Interviewer: The target is a bacterial CopG-like ribbon-helix-helix domain-containing protein: MTAKITLNLPDEVYHQAELLAQQCHRSVSEILVETLENFLLPTAKPVSALSDSELIAQTQLRLQPVQEQRLSELLDRQQSGTIISVEREELQALIHIYEARLLRQAQALNEAVRRGLLEPLKG

The starting binder is a nanobody: EVQLVESGGGLVQPGGSLTLSCAASGFTFSYSNMAWYRQAPGKKRELVAFITMRGRTVYMDSVKGRFTISRDNAKNSVYLQMNSLRAEDTAVYYCAAERIGKREESWGQGTLVTVSS

Backbone model:
């Protein structure tokens, strides 16, 4: 069962999806659906089972910039002793999401290098 | 200023063991993820082992069961225990840190590990 929606994408988002689609011989729509699936269901498959386009997308898993800023702010509050209990719960949830994505990203990077799709890290 | 200083590299015979250490300063170590990378001559740098701030780990397949990454937040240090060393483990090993909420990694200068008879 699938749902159908229509989206207006910022030009920069569309361009990046188009570049990845060409790189992996996929449509822009497939890239967008896979990106959403990876964001919402990031550990549904082992990295060895991912398509090349899915794998490249998972090498780029990160929190959104506003989430990263919020995480940094909450960490500062915890270190300074000014964090309140609801913020502590928020911090732990953000850390959990951040760690899950970072671990997945590391696994994806290793697999992408093994496949010859990406260089290791530049140093 | 972030600083990462690796130590413990050297010459070792195949089948031997080494422990690499990385001392960190200039950031809150307990809110960082740490990694060891290596670069063999003529090869690209590759991730060897990764440890999150809460202690979860990822290893490259060729080192699983032989290498162990660990961290000591009280000493601001990360370690790589390397056992059953092979000639193909010869490389410069780099410590890297990702501070939570940053998009860039910080790197050490590297320590040379040579595995040869």
């Amino acid at each position: 069962m699938t749902a159908k929606i229509t989206l207006n994408l910022p030009d920069e988002v569309y361009h990046q999806a188009e570049l990845l689609a060409q790189q992996c011989h996929r449509s822009v729509s497939e890239i967008l659906v896979e990106t959403l699936e990876n964001f919402l269901l990031p550990t549904a498959k082992p990295v060895s089972a991912l398509s090349d386009s899915e794998l490249i997308a998972q090498t780029q898993l990160r929190l959104q910039p506003v989430q990263e800023q919020r995480l940094s702010e909450l960490l500062d509050r915890q270190q300074s002793g000014t964090i309140i209990s609801v913020e502590r719960e928020e911090l732990q949830a953000l850390i959990h999401i951040y760690e899950a994505r970072l671990l997945r990203q590391a696994q994806a990077l290793n697999e992408a290098v093994r496949r010859g799709l990406l260089e290791p890290l530049k140093g | 200023e972030v600083q990462l200083v690796e130590s413990g590299g050297g010459l070792v015979q195949p089948g031997g063991s080494l422990t690499l250490s990385c001392a960190a300063s200039g950031f809150t170590f307990s809110y960082s993820n740490m990694a060891w990378y290596r670069q063999a001559p003529g090869k690209k740098r590759e991730l060897v082992a990764f440890i999150t701030m809460r202690g979860r780990t990822v290893y490259m397949d060729s080192v699983k069961g032989r290498f162990t990454i660990s961290r000591d937040n009280a000493k601001n240090s990360v370690y790589l225990q390397m056992n059953s060393l092979r000639a193909e483990d010869t490389a410069v090993y780099y410590c890297a840190a990702e501070r939570i909420g940053k998009r860039e990694e910080s790197w050490g200068q590297g320590t040379l590990v040579t595995v040869s008879s």

Where do they meet?

Designer: Mainly on the target's helices, where Leu75, Tyr98, Leu102 and Leu103 offer hydrophobic surface beside acidic Glu99. All three binder CDR loops take part, along with some framework. Every structure and outcome here is a computed prediction, untested by experiment.

Interviewer: What does methionine in place of the binder's Arg54 do?

Designer: That CDR2 arginine touches target Gln92 and Ile95 and forms a salt bridge with Glu99. The modelled interface is essentially unchanged, so the parent sequence stays. Methionine keeps the packing and a backbone hydrogen bond to Glu99, suggesting the charge is dispensable.

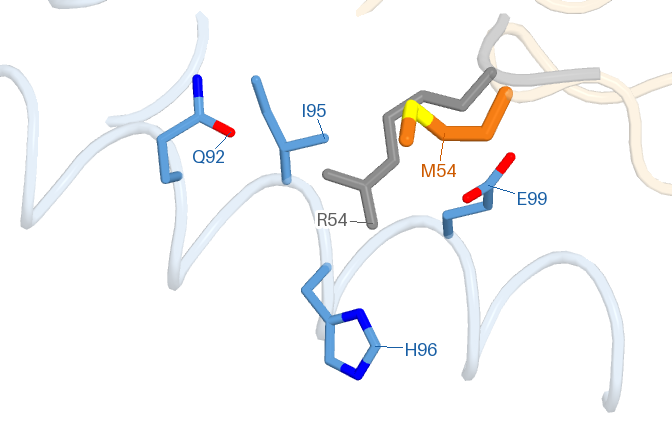
Methionine (orange) in place of Arg54 (gray), with target Gln92, Ile95 and Glu99 in blue. Here and below, any dashes link polar atoms that lie close in one sampled model; the text follows the consensus of the predictions, so the two can differ.

Interviewer: And arginine in place of Gly101, in CDR3?

Designer: Glycine only grazes target Tyr98. The modelled interface improves, and Arg101 joins the parent sequence. Its reach probably helps: it lies against target Leu75, pairs with Asp76 and hydrogen-bonds to Gln79.

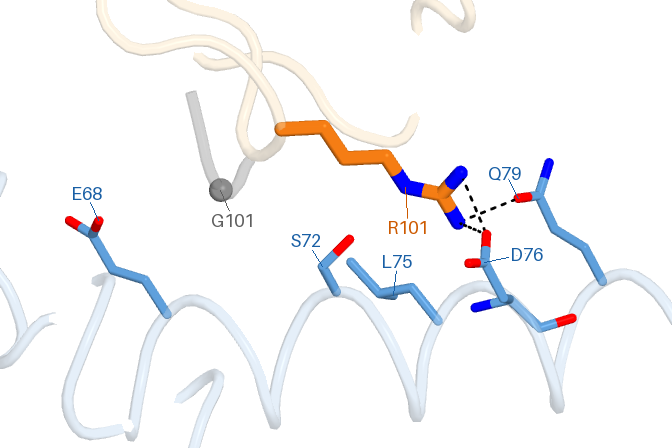
Arginine in place of Gly101, with target Leu75, Asp76 and Gln79.

Interviewer: Glutamate in place of Thr52?

Designer: This CDR2 threonine hydrogen-bonds to target Glu99 and rests against Leu103. The modelled interface deteriorates sharply, leaving no reliable pose. A longer, negative side chain probably sits badly beside Glu99.

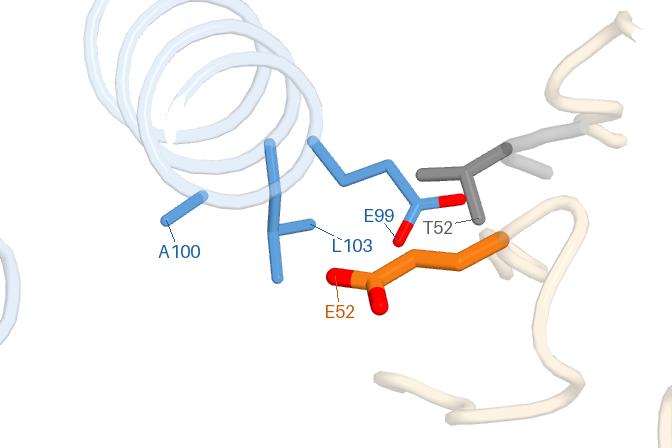
Glutamate in place of Thr52, with target Glu99 and Leu103.

Interviewer: What about tyrosine in place of Arg54?

Designer: Arginine still meets target Gln92, Ile95 and Glu99. With tyrosine the modelled interface deteriorates. The binder's placement becomes uncertain, perhaps because a rigid ring fits less easily than flexible arginine or methionine.

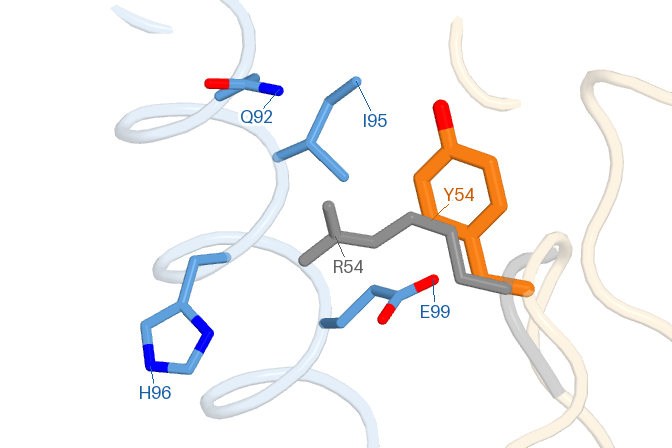
Tyrosine in place of Arg54, with target Gln92, Ile95 and Glu99.

Interviewer: Aspartate in place of Asn33, in CDR1?

Designer: Asparagine hydrogen-bonds to target Tyr98 and touches Leu102. The modelled interface deteriorates, and no dependable pose emerges. Burying a charge against those hydrophobic residues is probably costly.

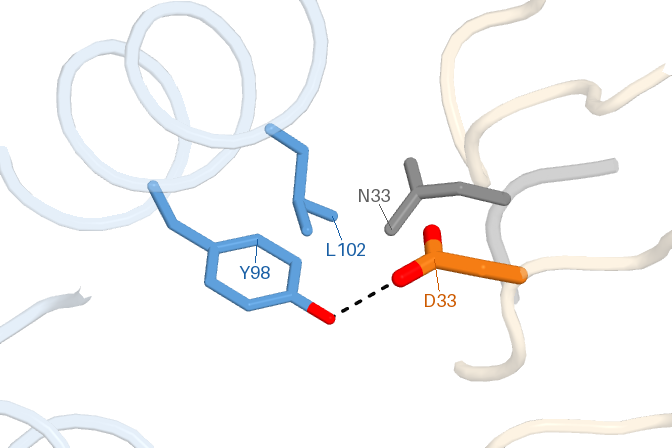
Aspartate in place of Asn33, with target Tyr98 and Leu102.

Interviewer: How about glutamate in place of Arg56, together with aspartate in place of Glu98?

Designer: Arg56, in CDR2, leans on target Leu103, while Glu98, in CDR3, skims target Tyr98 and Leu102. The modelled interface deteriorates greatly, with no trustworthy pose. Repulsion from target Glu99 is plausible, but this trial cannot separate the mutations.

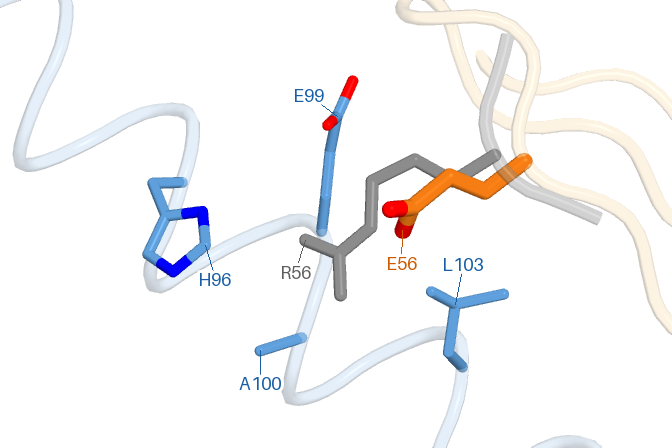
Glutamate in place of Arg56, with target Glu99 and Leu103.

Interviewer: Proline in place of Asn33?

Designer: Asparagine's partners are again target Tyr98 and Leu102. The modelled interface holds level, and the parent sequence keeps asparagine. Proline retains the Leu102 contact without the hydrogen bond, so that bond seems optional.

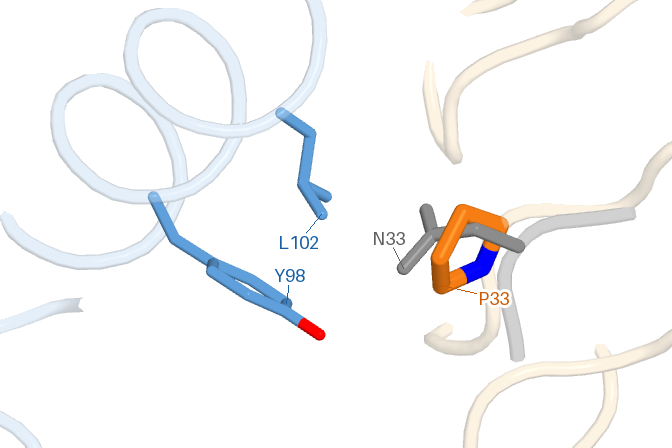
Proline in place of Asn33, with target Tyr98 and Leu102.

Interviewer: And tryptophan in place of Arg56?

Designer: Arginine lies against target Leu103. This mutation makes the modelled interface deteriorate severely. There is no reliable pose to inspect, but the bulky rings may not fit.

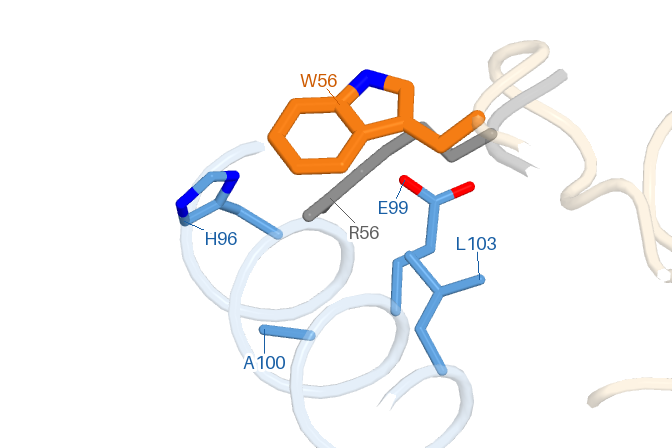
Tryptophan in place of Arg56, with target Glu99 and Leu103.

Interviewer: Leucine in place of Ile100?

Designer: This CDR3 isoleucine nestles among target Leu71, Leu75 and Tyr98. The modelled interface deteriorates, and the docking becomes uncertain. Both residues are hydrophobic and equal in size, so branching may matter.

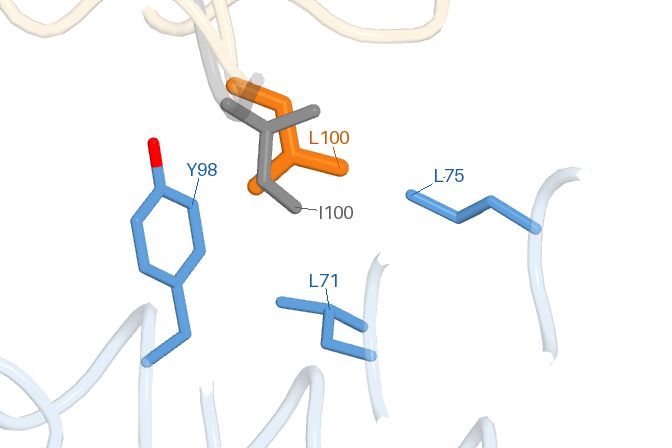
Leucine in place of Ile100, with target Leu71, Leu75 and Tyr98.

Interviewer: What happens with threonine in place of Arg54 and lysine in place of Glu98?

Designer: Arg54 contacts target Gln92, Ile95 and Glu99, while binder Glu98 hardly reaches target Tyr98 and Leu102. The modelled interface improves greatly, and both mutations enter the parent sequence. Threonine keeps the backbone hydrogen bond to Glu99 and adds one through its side chain. Lysine makes only faint contact, and binder Arg103 loses both an unfavorable approach to target Arg62 and a salt bridge with Glu68. The added hydrogen bond may help, but neither mutation can take sole credit.

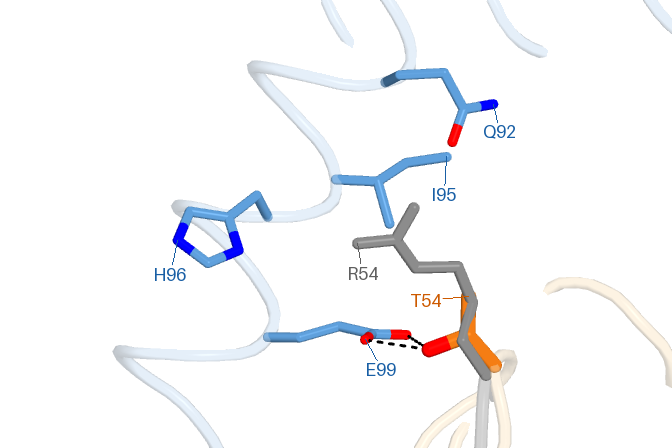
Threonine in place of Arg54, with target Gln92, Ile95 and Glu99.

Interviewer: Arginine in place of Thr52?

Designer: Threonine holds target Glu99 by a hydrogen bond and touches Leu103. The modelled interface deteriorates steeply, with no credible pose. Since long side chains of either charge fare badly, the position probably needs something small.

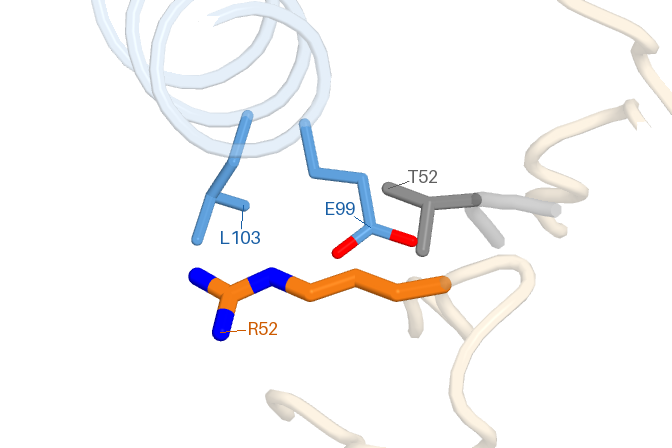
Arginine in place of Thr52, with target Glu99 and Leu103.

Interviewer: And glycine in place of both Tyr31 and Arg56?

Designer: Tyr31, in CDR1, covers target Leu75 and Gln79, while Arg56 now pairs with target Glu99 besides touching Leu103. The modelled interface deteriorates. Those contacts all but vanish, and glycine may loosen the loops, though either mutation could be responsible.

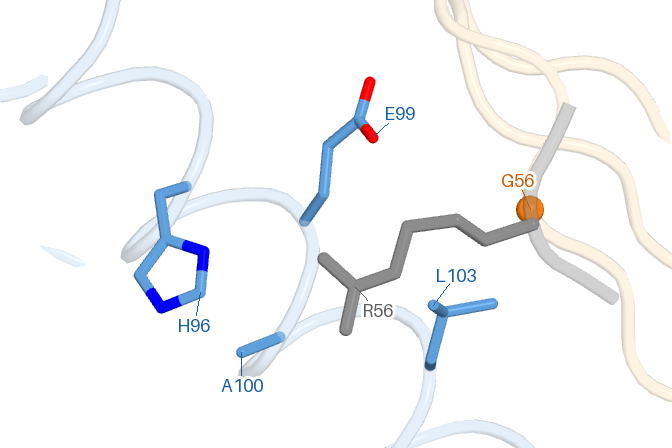
Glycine in place of Arg56, with target Glu99 and Leu103.

Interviewer: Leucine in place of Thr28?

Designer: This CDR1 threonine just brushes target Gln79. Here the modelled interface deteriorates. Leucine actually makes fuller contact with Gln79, so the contacts don't explain the result.

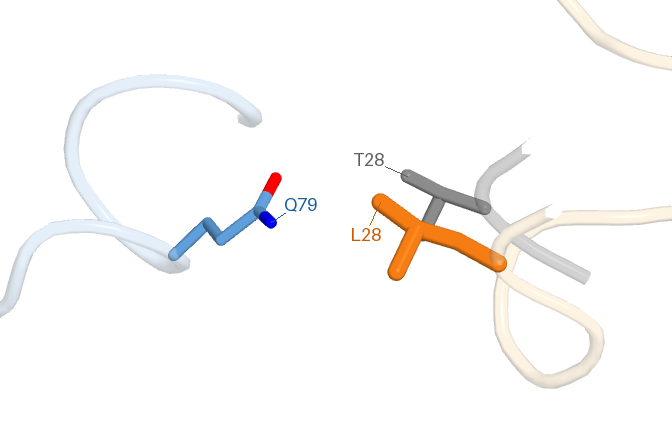
Leucine in place of Thr28, with target Gln79.

Interviewer: What about asparagine in place of Tyr31?

Designer: Tyrosine sits against target Leu75 and Gln79. The modelled interface stays much the same, and Tyr31 remains. Asparagine still reaches Leu75, suggesting the ring is unnecessary.

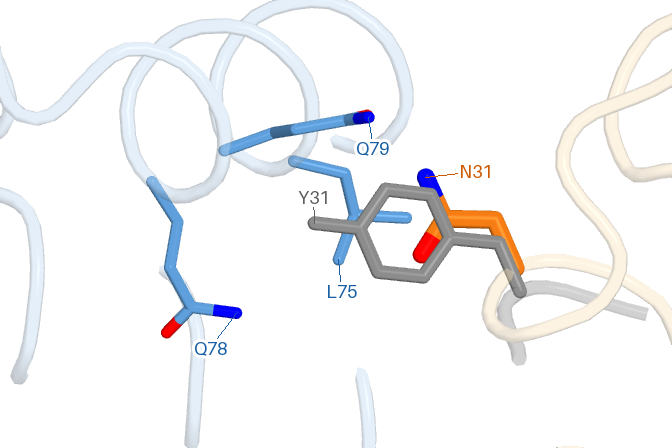
Asparagine in place of Tyr31, with target Leu75 and Gln79.

Interviewer: Glutamate in place of Thr54?

Designer: Threonine has backbone and side-chain hydrogen bonds to target Glu99. The modelled interface deteriorates heavily. Only the backbone bond survives, and two negative charges now sit close together, probably repelling each other.

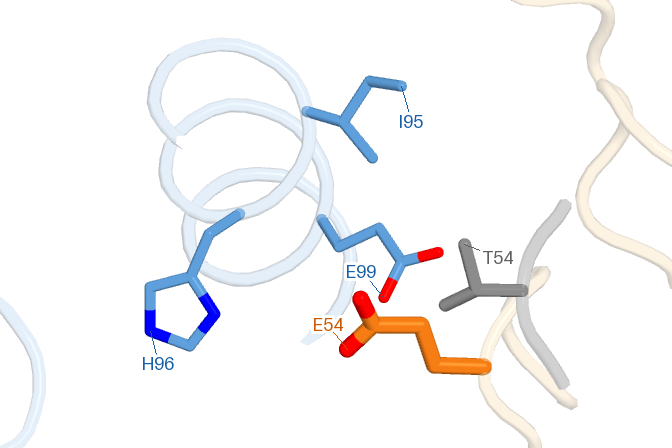
Glutamate in place of Thr54, with target Ile95 and Glu99.

Interviewer: And asparagine in place of Thr54?

Designer: Starting from the same bonds to target Glu99, the modelled interface deteriorates. Asparagine reproduces threonine's contacts, so they offer no explanation, though threonine's compact shape may fit better.

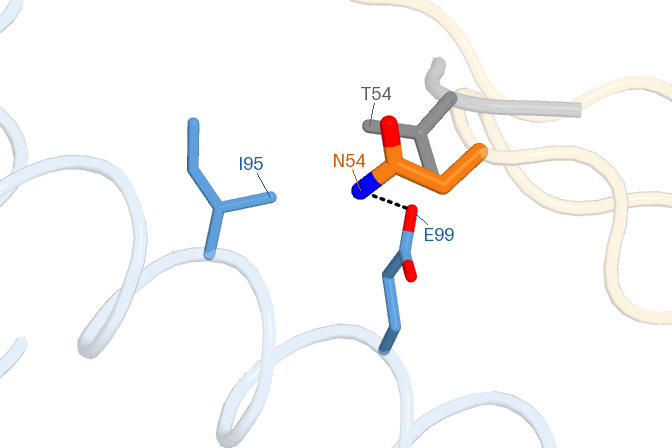
Asparagine in place of Thr54, with target Ile95 and Glu99.

Interviewer: Asparagine in place of Val58?

Designer: This CDR2 valine touches target Leu103, Ala106 and Gln107. The modelled interface improves, so the parent sequence takes Asn58. It keeps the Ala106 contact and hydrogen-bonds to target Asn110, which probably outweighs the lost packing.

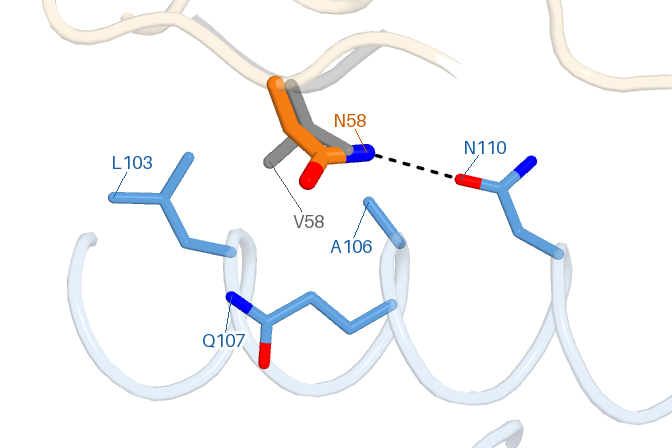
Asparagine in place of Val58, with target Leu103, Ala106 and Asn110.

Interviewer: What about arginine in place of Thr54, with valine in place of Asn58?

Designer: Thr54 hydrogen-bonds to target Glu99, and Asn58 to target Asn110. The modelled interface deteriorates sharply. Arginine regains its Gln92 bond and Glu99 salt bridge, and valine its packing, but the Asn110 bonds from binder positions 58 and 47 disappear. Valine versus asparagine alone makes a smaller difference, so losing threonine probably contributes.

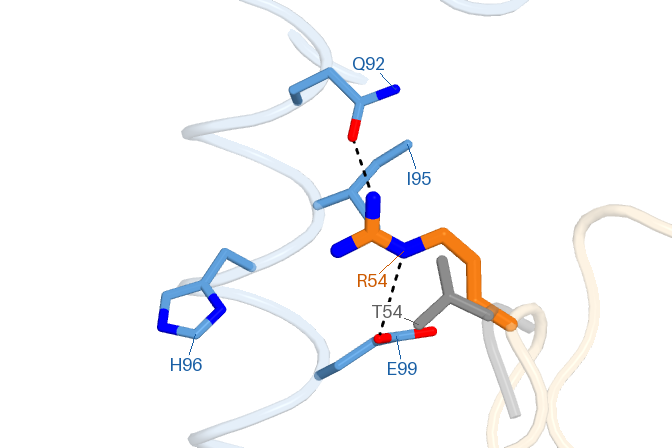
Arginine in place of Thr54, with target Gln92, Ile95 and Glu99.

Interviewer: Which design comes out best overall?

Designer: The one carrying Thr54, Asn58, Lys98 and Arg101: EVQLVESGGGLVQPGGSLTLSCAASGFTFSYSNMAWYRQAPGKKRELVAFITMTGRTNYMDSVKGRFTISRDNAKNSVYLQMNSLRAEDTAVYYCAAKRIRKREESWGQGTLVTVSS

Its modelled interface is confidently predicted and improves greatly on the start. Arg101 now lies against target Glu68 and Gln69, so its earlier salt bridge is not a fixed feature.

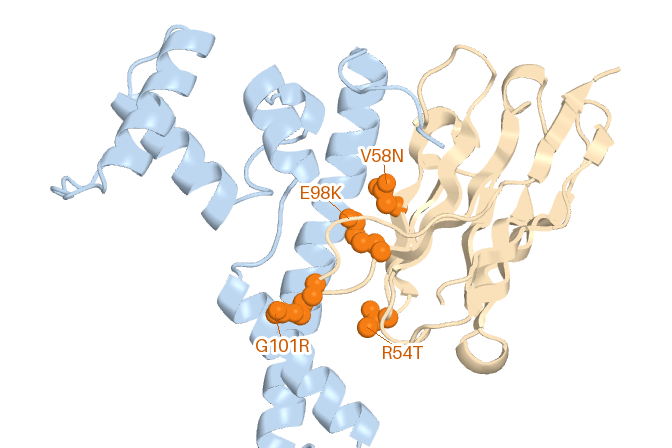
The whole final complex, with the target pale blue, the binder pale orange and the mutated side chains as orange spheres.

Interviewer: So what does this target want from a binder?

Designer: The predictions favor small hydroxyl-bearing residues at binder positions 52 and 54, both hydrogen-bonding to target Glu99, with binder Arg56 alongside. They favor hydrophobic cover, with binder Phe50 on target Leu102, Leu103 and Ala106, and binder Ile100 on target Leu71 and Tyr98. They also favor an amide at binder position 58 for target Asn110, and arginine over glycine at 101. Binder Lys98 is retained, though its own contribution is unclear, and there is some freedom, since 31 accepts asparagine and 33 proline. In the binder, they argue against acids at 33, 52 and 54, long side chains at 52, aromatic rings at 54 and 56, and leucine at 28 or 100.